# Designing a minibinder against a clostridial FCP1 homology domain

The target was an FCP1 homology domain-containing protein from Clostridia.

Target sequence: MKALFLDIDGVVCLHNEATGLNWGKGNDDFFDADCCRRLKEIIDITGCKIVLSSSWRLFPESIRLMFKQFKPYGITREDFLGKTPSLQDRGDEILAYIKKHPQIEKFVALDDEEYNSYAFPYGRLLLTKEESGITEMIKNKCIQMLI

Starting binder sequence: MELTREAREALRALARIARHLPVDLSELLRSFIRVFREDPEFVRVLRSIMESGDKAEALRRALREIR

All structures and binding outcomes described here were computed, and none was measured.

## Variant 1

Mutating the binder from R to P at position 12, F to M at 36 and R to Q at 67 gave a much poorer predicted binder. No reliable pose emerged. Previously, R12 had rested against target H15 and F36 against target L58 and F59, while R67 had no lasting contact. Proline may have disrupted the first helix, which carried most of the interface.

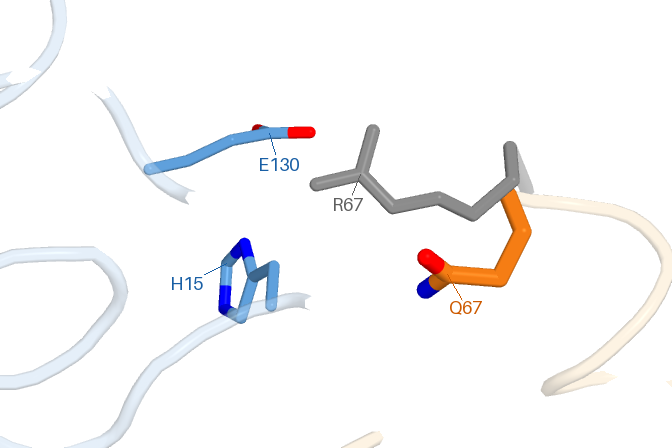
R to Q at position 67, overlaid on the earlier pose near target H15 and E130, with the old side chain gray, the new one orange and target residues blue. Each close-up shows one of several predicted models, with close polar atoms joined by dashes; the description keeps to bonds found in a majority of the models.

## Variant 2

With E to Y at position 9, R to K at 19 and V to I at 35, the modelled interaction got much weaker. The binder's placement became uncertain. E9 had bonded to target S55 and R90, R19 had touched target N22 and W23, and V35 had met target F59. Tyrosine was perhaps too bulky for the polar site around position 9.

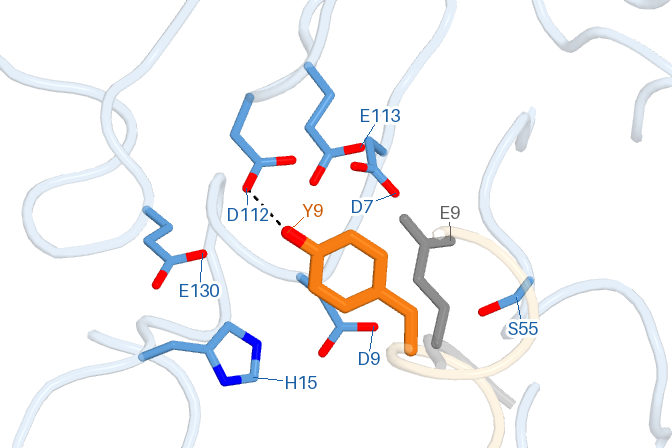
E to Y at position 9, with target D7, D9, S55, D112 and E113.

## Variant 3

A single mutation, R to Y at position 16, was predicted to improve binding. In the first helix, arginine had packed against target F30 and W56 and hydrogen-bonded to the backbone of target T19. Tyrosine gave up that bond but kept both aromatic neighbours and added target C13 and L21. Its ring probably filled this largely nonpolar patch better. This became the best design so far.

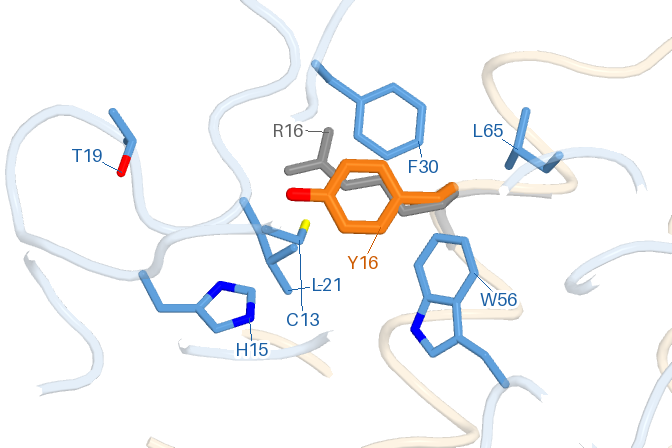
R to Y at position 16, with target C13, T19, L21, F30 and W56.

## Variant 4

The combination of E to K at position 6, I to V at 17 and F to H at 32 was expected to be a stronger binder. E6 had sat near the similarly charged target E93. Lysine formed a salt bridge there and hydrogen-bonded to target S86 and the L87 backbone, despite lying near target R57. V17 added target L65 to its contacts, and H32 stayed against target F59. The charge reversal was a plausible cause, though never tested alone. All three mutations were carried forward.

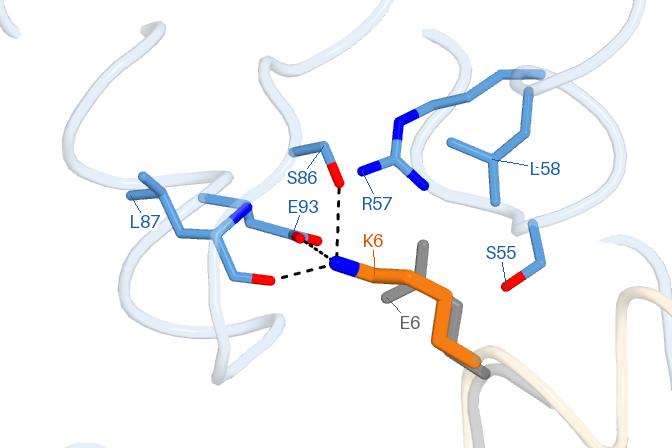
E to K at position 6, with target R57, S86, L87 and E93.

## Variant 5

Changing M to L at position 50 left predicted binding about the same. Neither side chain, on the third helix, made steady contact with the target. The best design so far kept methionine.

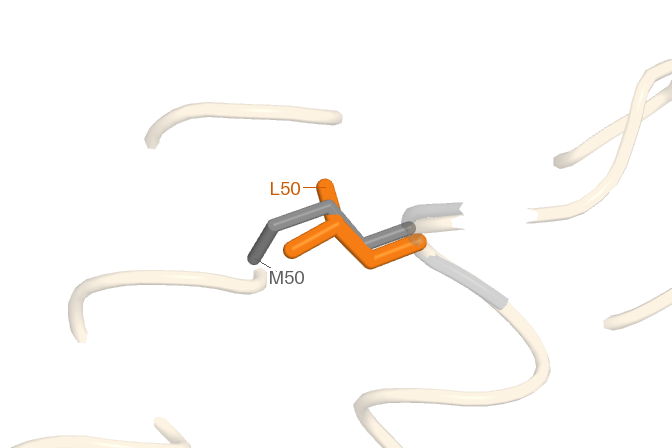
M to L at position 50, with no target residue near enough to draw.

## Variant 6

Together, R to Y at position 8, A to D at 13 and V to F at 35 were predicted to impair binding severely. The complex could not be modelled with confidence. Tyrosine could not replace R8's salt bridge to target E113, aspartate put a charge where alanine had met target W56, and phenylalanine added bulk near target F59. Any of these could have been responsible.

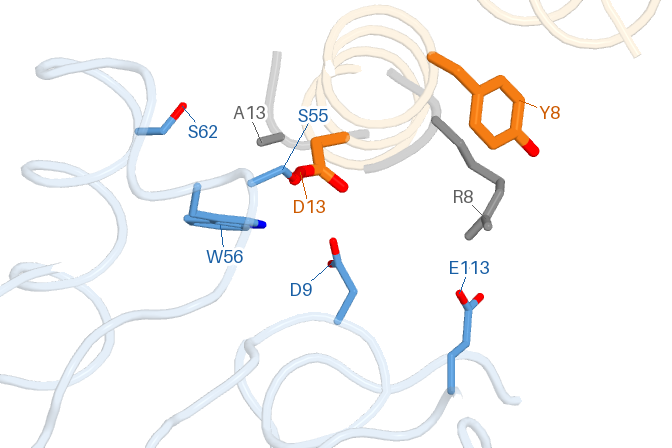
A to D at position 13 and R to Y at 8, with target S55, W56, S62 and E113.

## Variant 7

A much poorer predicted binder resulted from R to K at position 19, F to Q at 36 and R to Q at 60. K19 still reached target W23, and R60 had been only marginally involved. On the second helix, however, F36 had covered target L58 and F59, whereas glutamine merely grazed L58. Losing this hydrophobic packing was the likeliest cause.

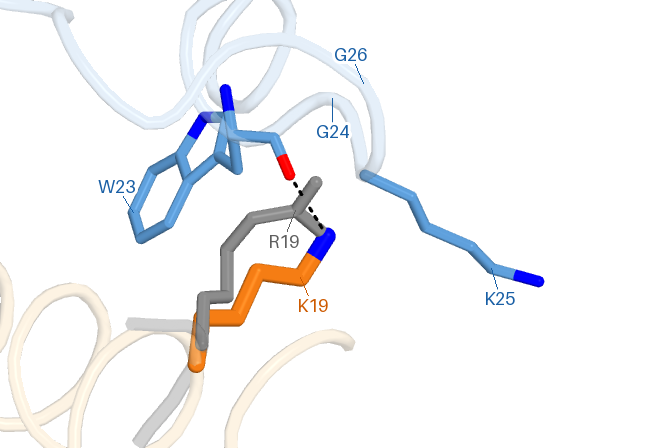
R to K at position 19, with target W23, G24, K25 and G26.

## Variant 8

The modelled interaction got far weaker with R to Y at position 5, Y to V at 16 and S to A at 31. R5 had formed salt bridges with target D7, D111, D112 and E113. In a shifted pose, tyrosine lay instead along target Q88, D89, R90 and E93. V16 retained only target W56, and A31 lost a faint contact with target F59. Two likely anchors had thus been removed together.

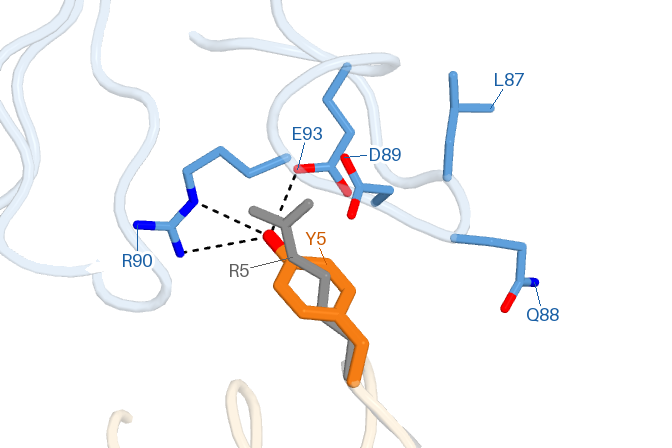
R to Y at position 5, with the old binder overlaid on the new pose beside target Q88, D89, R90 and E93.

## Variant 9

This variant carried E to R at position 9, R to E at 19, S to G at 31 and F to Y at 36, and was expected to be a weaker binder. R9 paired with target D112 and E130, but glutamate's bonds to target S55 and R90 disappeared, as did binder R5's bridge to target D7. The two arginines may have competed for the acidic site. Y36 also lost target L58, while positions 19 and 31 made only light contact.

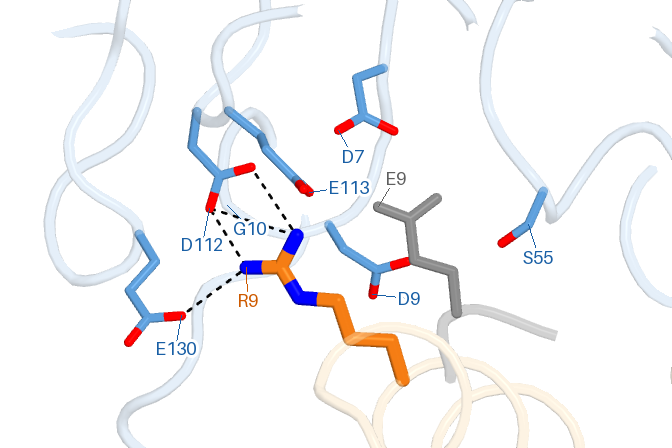
E to R at position 9, with target D7, D9, S55, D112 and E130.

## Variant 10

Mutating E to S at position 9, S to A at 26, L to Q at 28 and L to V at 63 produced a better predicted binder. E9 had been surrounded by target D7, D9, D112 and E113. Neutral serine hydrogen-bonded to target D9 instead, giving up the bonds to target S55 and R90. Q28 added a hydrogen bond to target E61, which leucine had only packed against. A26 and V63 made no steady contact, the latter losing target W23. Less repulsion or the new bonds may have helped, and all four mutations entered the best design so far.

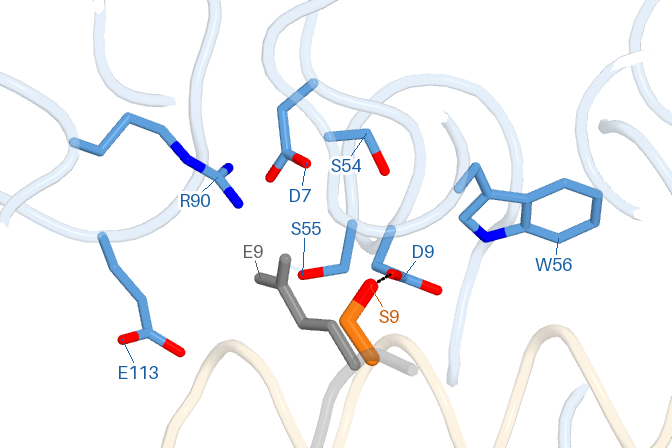
E to S at position 9, with target D7, D9, S55, R90 and E113.

## Variant 11

Introducing R to N at position 5, Y to W at 16 and H to W at 20 was predicted to impair binding. Both tryptophans kept their predecessors' contacts, and W16 added target L21. N5, however, reached only target E113. The extra aromatic surface apparently did not make up for the lost salt bridges.

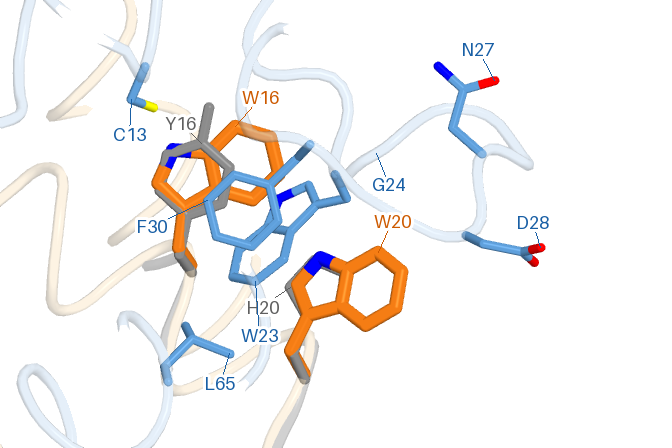
Y to W at position 16 and H to W at 20, with target C13, W23, D28, F30 and L65.

## Variant 12

After R to E at position 5, A to V at 13 and V to L at 23, the design was expected to be a far weaker binder. E5 placed a negative charge beside target E113, and the salt bridges from binder positions 5 and 8 vanished. V13 still met target W56, and position 23 had scarcely made contact. Reversing the charge at the acidic cluster probably did most of the damage.

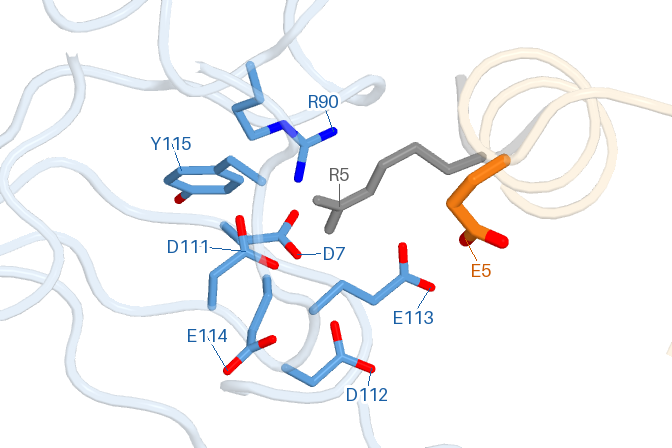
R to E at position 5, with target D7, R90, D111, D112 and E113.

## Variant 13

Predicted binding was essentially unchanged by S to E at position 9, R to H at 19 and R to A at 60. Glutamate regained its bonds to target S55 and R90, along with its acidic neighbours. H19 hydrogen-bonded to the backbone of target W23 and G24, and A60 only brushed W23. Gains and repulsion may have cancelled, which cautioned against crediting serine alone in variant 10. These mutations were not kept.

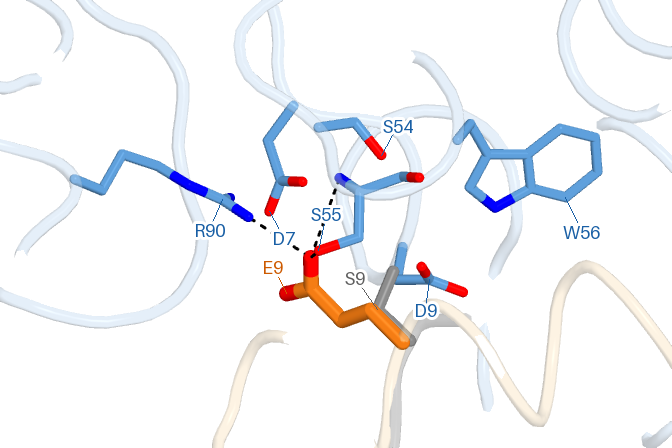
S to E at position 9, with target D7, D9, S55 and R90.

## Variant 14

Combining Y to N at position 16, V to I at 17, R to T at 19 and R to A at 67 made the modelled interaction much weaker. Asparagine kept target F30 but lost target C13, W23 and W56, while the other mutations changed few contacts. As in variant 8, a small side chain at position 16 seemed to leave the aromatic patch underfilled.

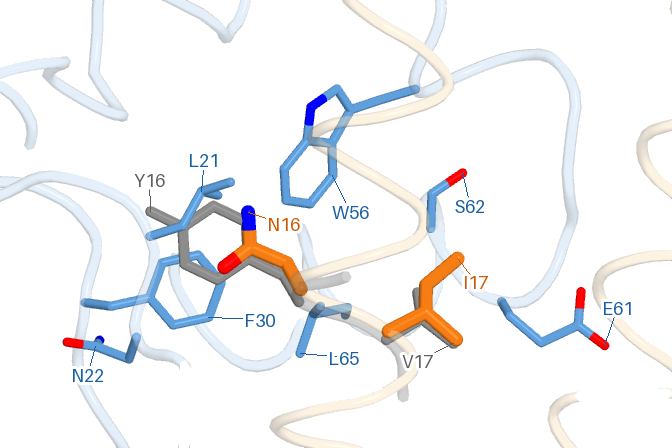
Y to N at position 16 and V to I at 17, with target F30, W56, E61 and S62.

## Variant 15

The mutation R to S at position 60 neither improved nor impaired predicted binding appreciably. Neither residue on the fourth helix engaged the target steadily, and arginine was retained.

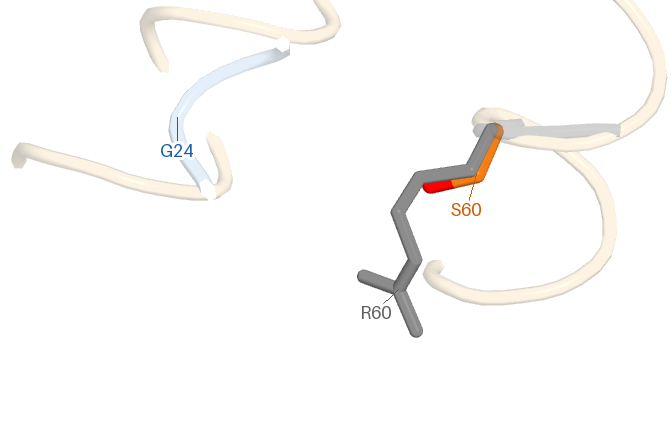
R to S at position 60, with target G24.

## Variant 16

With R to H at position 12, R to S at 19 and L to H at 21, the design was a poorer predicted binder. H12 still rested on target H15, and position 19 remained peripheral. Binder L21, in the loop after the first helix, had packed against target E61 and L65, but histidine only skimmed E61. That loss may have outweighed new hydrogen bonds from binder H20 to the target backbone.

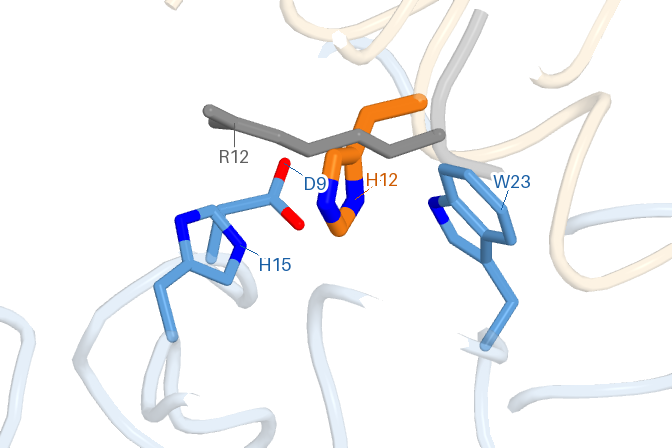
R to H at position 12, with target D9, H15 and W23.

## The final design

Variant 10, which included the mutations from variants 3 and 4, was the best overall. It was a far better predicted binder than the starting design, with a confidently modelled interface.

Final binder sequence: MELTRKARSALRALAYVARHLPVDLAEQLRSHIRVFREDPEFVRVLRSIMESGDKAEALRRAVREIR

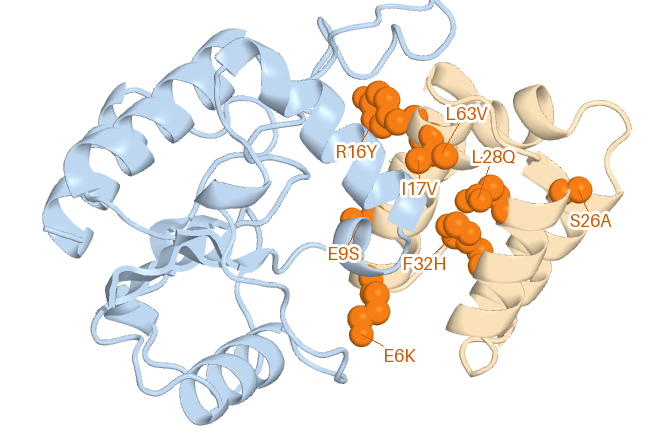
The final complex, with the target pale blue, the binder pale orange and side chains that differ from the start as orange spheres.

## What the predictions favored

The predictions favored positive charge early in the binder's first helix: R5 in the target cluster of D7, D111, D112 and E113, R8 beside target E113, and K6 beside target E93. Binder position 9 accommodated serine or glutamate.

Binder position 16 suited a large side chain against target W23, F30 and W56, with tyrosine giving the only gain traced to a single mutation. Nonpolar packing also came from binder A13 on target W56, L21 on target L65, and V35 and F36 on target F59, while binder Q28 offered a hydrogen bond to target E61. Binder positions 50 and 60 tolerated substitution.

Although the evidence came from combined mutations, the predictions argued against replacing binder R5, shrinking Y16, making L21 or F36 more polar, and placing bulk at position 9, proline at 12 or charge at 13.